# Designing a nanobody against an acyl carrier protein

A lysine projects from a helix of this acyl carrier protein from Bacteroidota, offering a binder both a positively charged tip and a hydrocarbon stem. The mostly helical surface around it is the site addressed here by a nanobody (VHH). Every structure and binding outcome below is computed, and none has been measured.

Target sequence: MSYIETKVKAIMMDKLGVEEHALDRKASFRNDLGVDSLDMIETIMELEKEFSITIPDEAAEKLTTVGSVIDYIVAQKN

Starting nanobody: QVQLVESGGGLVQVGGSLRLSCVVSGSTSFTGSIGWYRQAPGKRREMVADILYSGITFYAGSVKGRFTISRDNAKKTSYLQMNNVKPEDTGVYYCRLFTGDDYWGQGTQVTVSS

Predicted structure:
Amino acid sequence: MSYIETKVKAIMMDKLGVEEHALDRKASFRNDLGVDSLDMIETIMELEKEFSITIPDEAAEKLTTVGSVIDYIVAQKN
Amino acid sequence: QVQLVESGGGLVQVGGSLRLSCVVSGSTSFTGSIGWYRQAPGKRREMVADILYSGITFYAGSVKGRFTISRDNAKKTSYLQMNNVKPEDTGVYYCRLFTGDDYWGQGTQVTVSS
Repeated sequence: MSYIETKVKAIMMDKLGVEEHALDRKASFRNDLGVDSLDMIETIMELEKEFSITIPDEAAEKLTTVGSVIDYIVAQKN
Repeated sequence: QVQLVESGGGLVQVGGSLRLSCVVSGSTSFTGSIGWYRQAPGKRREMVADILYSGITFYAGSVKGRFTISRDNAKKTSYLQMNNVKPEDTGVYYCRLFTGDDYWGQGTQVTVSS
């Protein structure tokens, strides 16, 4: 597990109240994890602070799965 | 400009304790993660402990239960409490701040004597 992926998952576990085993890459925040929009907004804000990036609203709307978030962050740091 | 300064290193006896400090100064909001790495002579620099902006911590297996990392975001400072030190803990300890950019201190020597 990459340095970035490890930190992203740790933030998700902390902010969303989910365990690591639930964070499969294909897991949907809404449908599989039951995450509401306020929790997701807070998680996005925390990721922005941790990685010193800005995630525009239109990009954030497409980040519907655990894997999509990880891939987005990795792409921003490459 | 961001500067990291470690302090608290020195000579410590096996089984003893030592507290390292890393003070971060300059134009930074002190976000991102701050961590401690060490390098023994002839070895690669290795992660010892890391703490995220949120307070989530990570430890190398060799120090888990003996070392505690903390951060004081108001003082822009990280601490590494080293308890029950062993000879293999000897090395130069570096502070690292990762905000998307990577910042390193100059290091502080820790020597564990028998």

Residues are numbered sequentially along each chain, without an antibody numbering scheme. In the starting model, the target's Lys7 forms a salt bridge with the binder's Asp50 and a hydrogen bond with the binder's Ser33, in CDR1. In CDR2, the binder's Leu52, Tyr53, Ile56 and Phe58 rest on the target's helices, while Phe98 in CDR3 meets the target's Tyr3. Each design is made from the best sequence so far, called the parent sequence, and is compared with it.

## Design 1

What does L52F do in CDR2?

It comes out behind in the prediction. The binder's Leu52 lies against the target's Lys7, Ile11 and Glu50, whereas the phenylalanine version has no reliable placement. Both side chains are hydrophobic, so the ring's bulk and rigidity may be the difficulty.

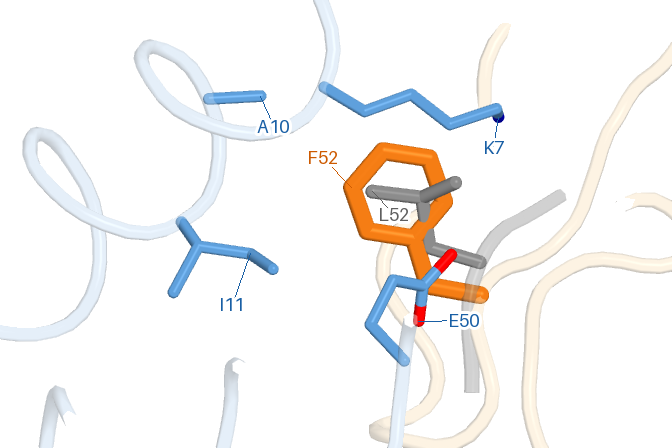
L52F is shown with the old side chain in gray, the new one in orange, and the target's Lys7, Ala10, Ile11 and Glu50 in blue. The close-ups each come from a single predicted structure, whose polar contacts are dashed; a bond that most other predictions lack is treated as absent in the text.

## Design 2

How does L52H fare at the same position?

This design falls far behind in the prediction, and its pose is uncertain. Histidine puts a polar ring where leucine meets the target's Lys7, Ile11 and Glu50. It probably makes a poor partner for isoleucine and for the hydrocarbon stems of the charged residues.

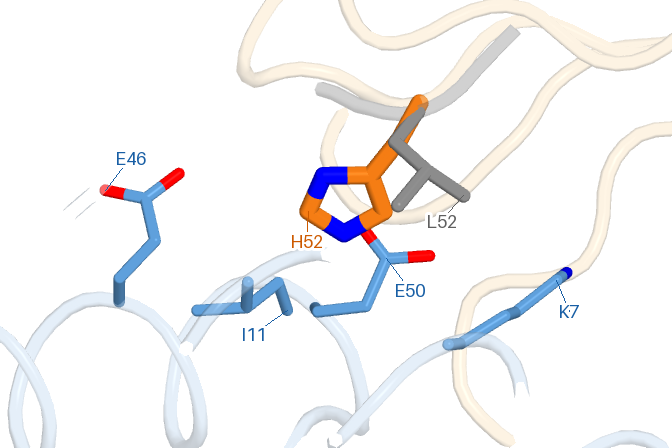
L52H is overlaid on the parent's pose beside the target's Lys7, Ile11, Glu46 and Glu50.

## Design 3

What follows from S54V, further along CDR2?

The prediction puts it about level with the parent sequence. The binder's Ser54 only grazes the target's Glu46, while valine settles against it, and the binder's Thr31 gains a hydrogen bond to the backbone of the target's Lys49. These added contacts bring no clear advantage, and serine stays.

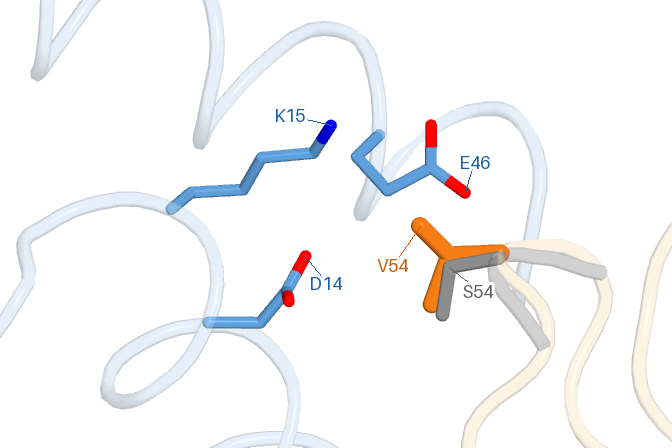
S54V is shown with the target's Asp14, Lys15 and Glu46.

## Design 4

Where does Y53E+F98H, spanning CDR2 and CDR3, land?

It lands far behind in the prediction, with no trustworthy pose. In the parent, the binder's Tyr53 leans on the target's Lys49 and bonds through its backbone to the target's Glu50, while the binder's Phe98 contacts the target's Tyr3. Both replacements are more polar and could weaken that packing, but their effects cannot be separated.

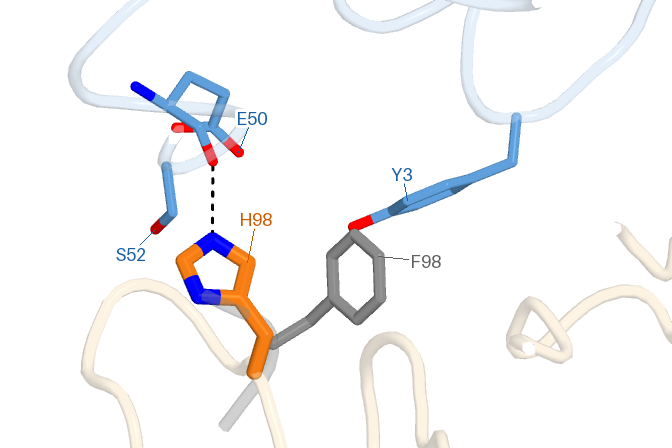
The F98H mutation appears with the target's Tyr3, Glu50 and Ser52.

## Design 5

What happens with Y53D alone?

The design comes out far behind in the prediction and cannot be placed reliably. Aspartate might seem a natural partner for the target's Lys49, but it lacks the broad ring that tyrosine lays against that residue. The target's nearby Glu46 and Glu50 may also repel it.

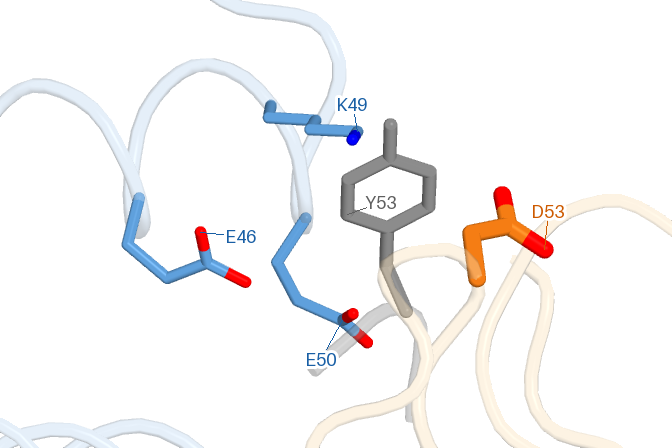
Y53D is shown near the target's Glu46, Lys49 and Glu50.

## Design 6

How does S33G+L52I compare with the parent sequence?

It trails far behind in the prediction, without a settled pose. The binder's Ser33 and Leu52 both engage the target's Lys7 and Glu50. Glycine removes the hydroxyl that bonds to the lysine and loosens the backbone, while isoleucine branches closer to the main chain than leucine. Either change, or both, could be responsible.

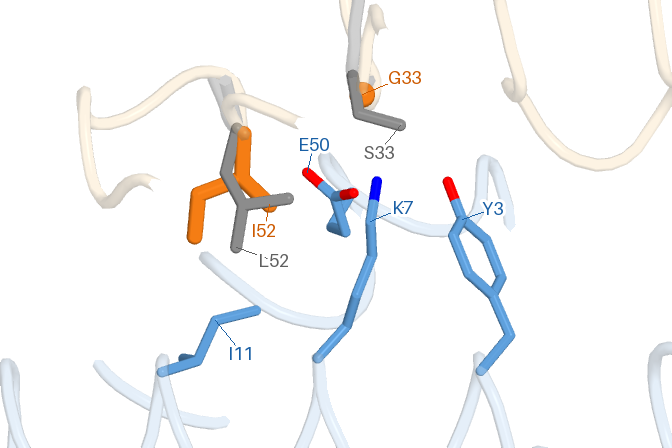
S33G+L52I appears with the target's Tyr3, Lys7, Ile11 and Glu50.

## Design 7

What is the effect of S33A in CDR1?

Alanine comes out behind in the prediction, leaving the pose in doubt. It is close to serine in size but has no hydroxyl to offer the target's Lys7. This suggests that the side-chain hydrogen bond matters and that smallness alone is not enough.

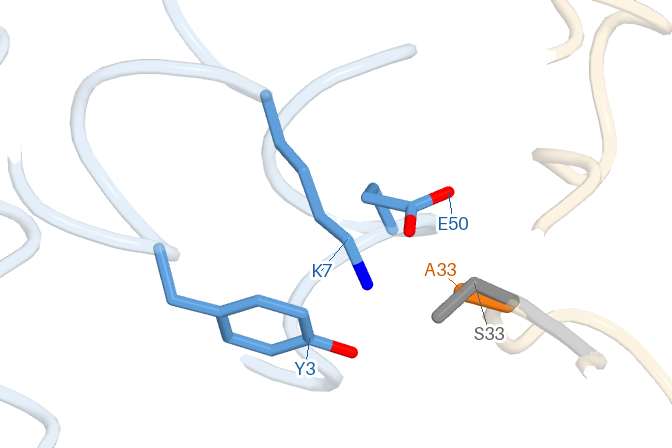
S33A is superimposed on the parent's pose with the target's Tyr3, Lys7 and Glu50.

## Design 8

How does T31I, also in CDR1, turn out?

The prediction places it behind the parent sequence. The binder's Thr31 only brushes the target's Lys49 and Ser52, and the variant has no dependable pose, so the contacts do not explain the loss. A small polar residue may simply suit this edge better.

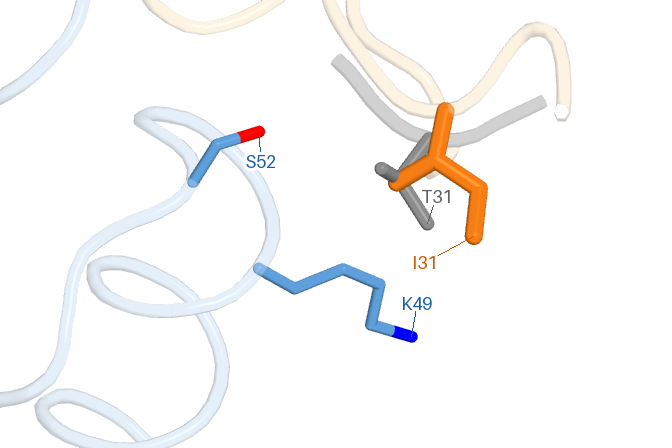
T31I is shown beside the target's Lys49 and Ser52.

## Design 9

What does Y53R make of the CDR2 contact?

It ends up far behind in the prediction, with no convincing placement. Arginine replaces the ring resting on the target's Lys49 with a like charge. Since aspartate also does poorly here, lost aromatic packing is a likelier common cause than the sign of the charge.

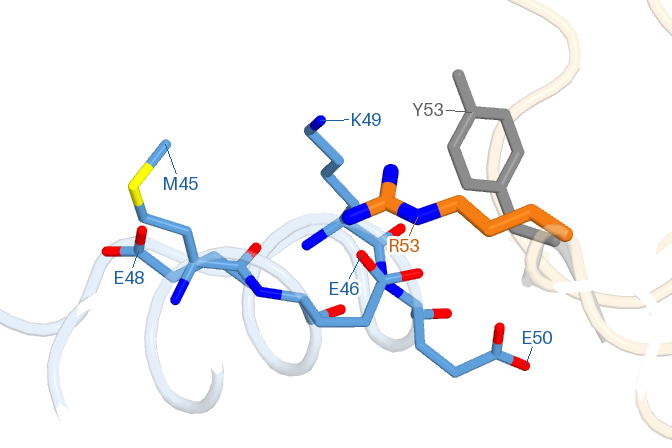
Y53R is laid onto the parent's pose near the target's Glu46, Lys49 and Glu50.

## Design 10

What comes of G32V+R96H, in CDR1 and CDR3?

The pair comes out behind in the prediction, and its pose is unresolved. The binder's Gly32 makes only glancing contact with the target's Lys49 and Glu50, as the binder's Arg96 does with the target's Tyr3. Valine may crowd the loop, but such faint contacts pin the loss on neither mutation.

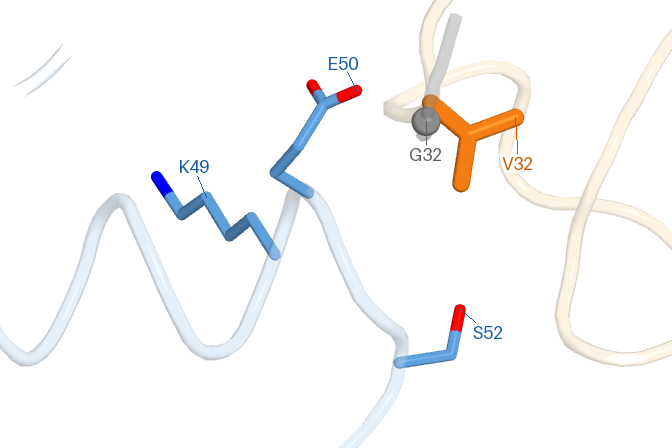
G32V is overlaid on the parent's pose with the target's Lys49, Glu50 and Ser52.

## Design 11

How does L52M+T99S, in CDR2 and CDR3, fare?

It comes out far ahead in the prediction and becomes the parent sequence. The binder's Met52 keeps leucine's contacts with the target's Lys7, Ile11 and Glu50. Where the binder's Thr99 hardly reaches the target's Phe51 and Ser52, Ser99 forms a hydrogen bond to that serine.

Elsewhere, the binder gains hydrogen bonds from Thr31 to the backbone of the target's Lys49 and from Ser33 to the target's Glu50, and its Phe98 now meets the target's Phe51. Flexible methionine and slimmer serine may let the loops seat more closely, though neither can be credited alone.

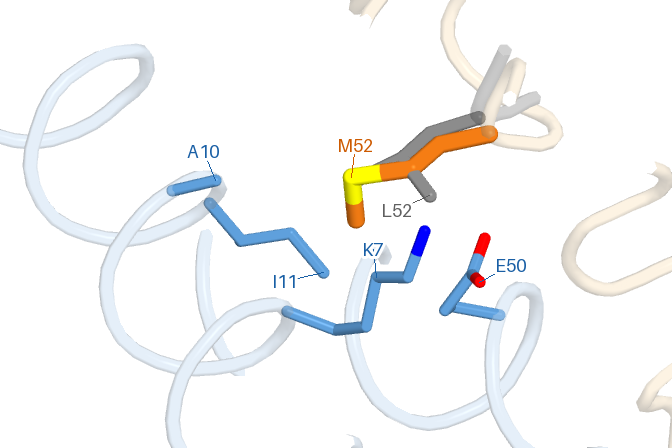
The L52M mutation is shown with the target's Lys7, Ala10, Ile11 and Glu50.

## Design 12

What does M52S do to this parent sequence?

It drops far behind in the prediction and yields no reliable pose. Serine is probably too short and polar to cover the target's Lys7, Ile11 and Glu50 as methionine does. Together with the ring substitutions, this points to a need for a sizeable, pliable, nonpolar side chain.

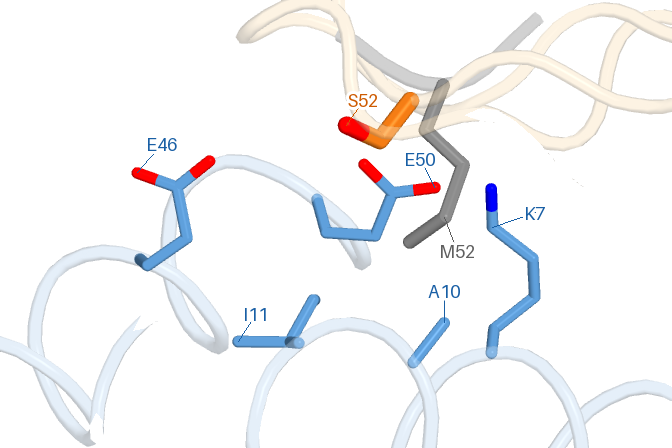
M52S appears with the target's Lys7, Ala10, Ile11, Glu46 and Glu50.

## Design 13

Where does S33D leave the design?

The prediction leaves it far behind, with its placement uncertain. The binder's Ser33 now bonds to both Lys7 and Glu50 of the target, as a hydroxyl can by accepting and donating. Aspartate could pair with the lysine, but it would be expected to repel the glutamate.

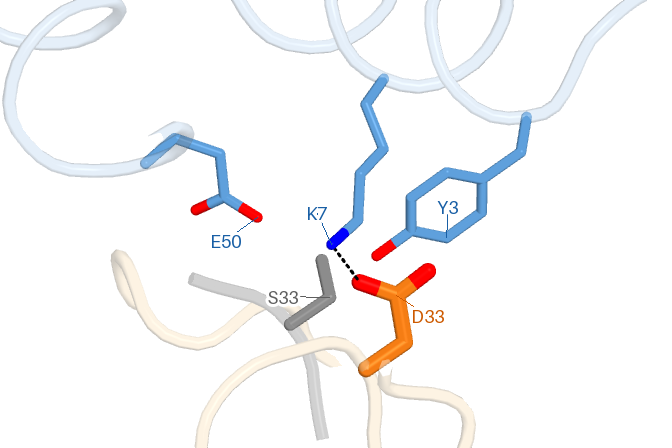
S33D is shown with the target's Tyr3, Lys7 and Glu50.

## Design 14

What is the result of S33K+F58D?

This combination comes out far behind in the prediction and has no credible pose. Lysine puts a long cation where serine bonds to the target's Lys7 and Glu50. Aspartate removes the binder's Phe58 ring from the target's Thr6 and Lys7. Crowding, repulsion and lost packing are all plausible causes.

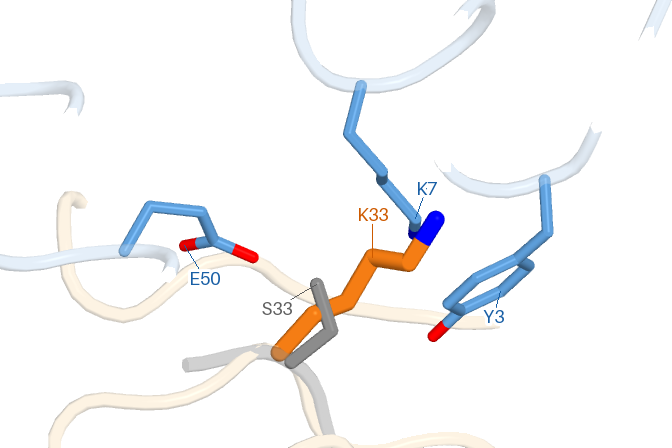
S33K is superimposed on the parent's pose beside the target's Tyr3, Lys7 and Glu50.

## Design 15

How do the neighboring mutations Y53K+S54H perform?

They finish far behind in the prediction, with the complex poorly defined. Lysine takes away the ring that lies on the target's Lys49, while histidine enlarges a residue that only skims the target's Glu46. Earlier single mutations make the loss of tyrosine the likelier cause, although histidine may contribute.

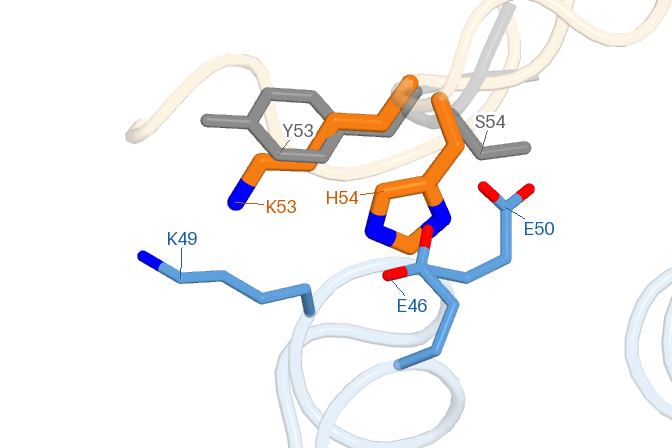
Y53K+S54H is laid onto the parent's pose with the target's Glu46, Lys49 and Glu50.

## Design 16

What happens when CDR1 receives G32H?

The design falls far behind in the prediction and lacks a dependable pose. In this parent, the binder's Gly32 forms a hydrogen bond with the target's Glu50, backbone to backbone. So close an approach may leave no room for a bulky side chain, which would also fit the earlier design containing G32V.

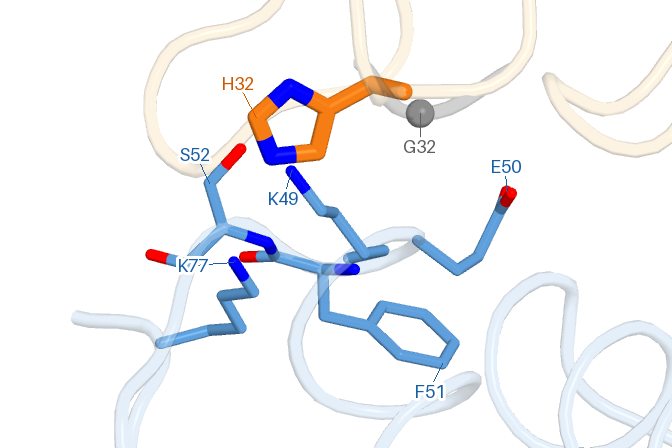
G32H is overlaid on the parent's pose near the target's Lys49, Glu50, Phe51 and Ser52.

## Design 17

What happens when CDR3 receives G100Q?

The design comes out ahead in the prediction, and the mutation is carried forward. The binder's Gly100 bonds through its backbone to the target's Lys77, whereas glutamine rests on the target's Ser52 and the backbone of the binder's Ser99 takes over the bond to that lysine. The binder's Thr31 loses its hydrogen bond to the target's Lys49 backbone. A longer polar side chain against the target's loop seems to outweigh that loss.

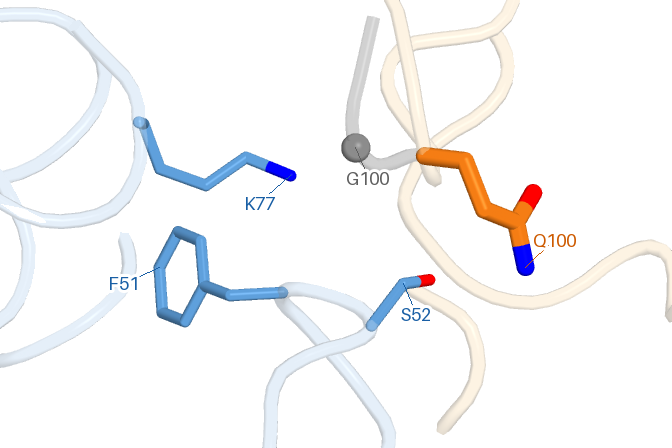
G100Q is shown with the target's Phe51, Ser52 and Lys77.

## Design 18

How does D50Q+Y53F in CDR2 compare?

It sits far behind in the prediction, without a secure pose. Neutral glutamine cannot keep the salt bridge between the binder's Asp50 and the target's Lys7. Phenylalanine retains a ring for the target's Lys49 and sheds only a hydroxyl. The lost salt bridge is therefore the stronger suspect, but neither mutation is tested alone.

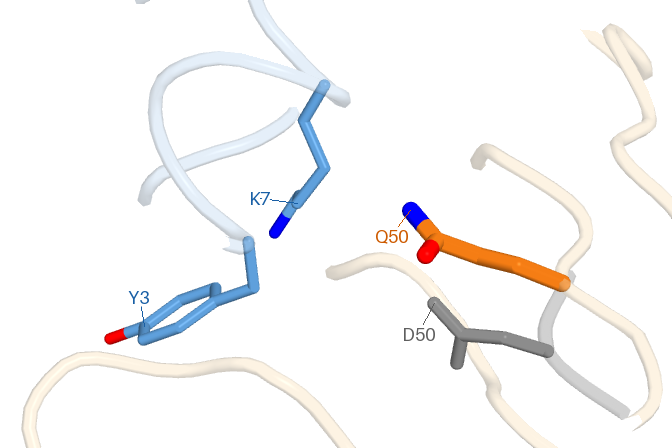
The D50Q mutation appears with the target's Tyr3 and Lys7.

## Design 19

What does F98L do in CDR3?

Leucine comes out ahead in the prediction and is kept. The binder's Phe98 contacts the target's Tyr3, Ile4, Phe51 and Lys77, while Leu98 retains only the tyrosine, which the binder's Arg96 no longer rests against. In CDR1, however, Thr31 now leans on the target's Lys49, and the binder's Gly32 bonds to that lysine, backbone to backbone. The smaller side chain may allow CDR1 to seat better.

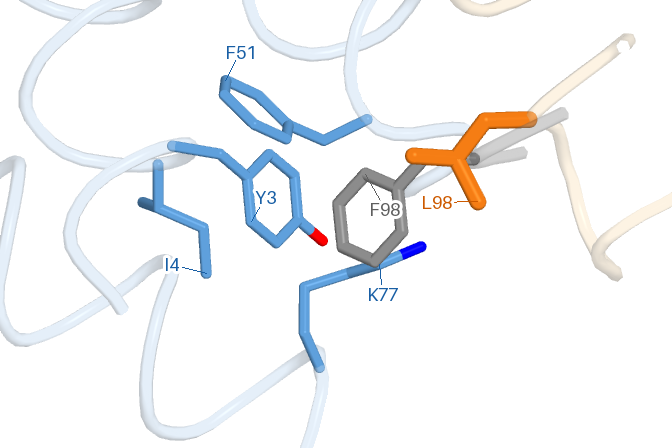
F98L is shown with the target's Tyr3, Ile4, Phe51 and Lys77.

## What this target wants from a binder

The best design carries L52M+F98L+T99S+G100Q. It comes out far ahead of the starting nanobody in the prediction, and its interface is modelled with confidence.

Final sequence: QVQLVESGGGLVQVGGSLRLSCVVSGSTSFTGSIGWYRQAPGKRREMVADIMYSGITFYAGSVKGRFTISRDNAKKTSYLQMNNVKPEDTGVYYCRLLSQDDYWGQGTQVTVSS

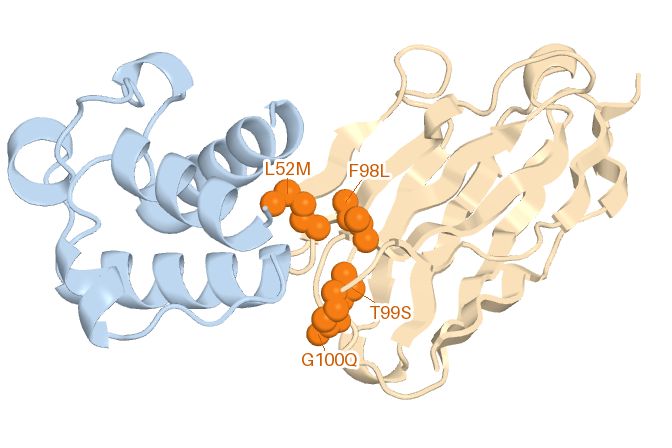
The whole final complex shows the target in pale blue and the binder in pale orange, with side chains that differ from the start as orange spheres.

The predictions favor a binder that meets both the charges and the hydrocarbon stems of the target's Lys7 and Glu50. The binder's Asp50 supplies an acid for the lysine, its Ser33 a small hydroxyl that bonds to both residues, and its Met52 a flexible nonpolar chain that also covers the target's Ile11. An aromatic residue at binder position 53 suits the target's Lys49, and glycine at position 32 appears to let the backbones meet. The binder's Ile56 rests on the target's Ala10 and Asp14, and its Phe58 on the target's Thr6, though neither is tested alone.

Around the target's Ser52, the predictions favor neutral polar residues, namely the binder's Thr31, Gln100 and Ser99, the last introduced only alongside Met52. Leucine at binder position 98 is enough for the target's Tyr3. The predictions argue against charges at binder positions 33 and 53, rings or a short polar side chain at 52, added bulk at 31 and 32, and probably the loss of the acid at 50.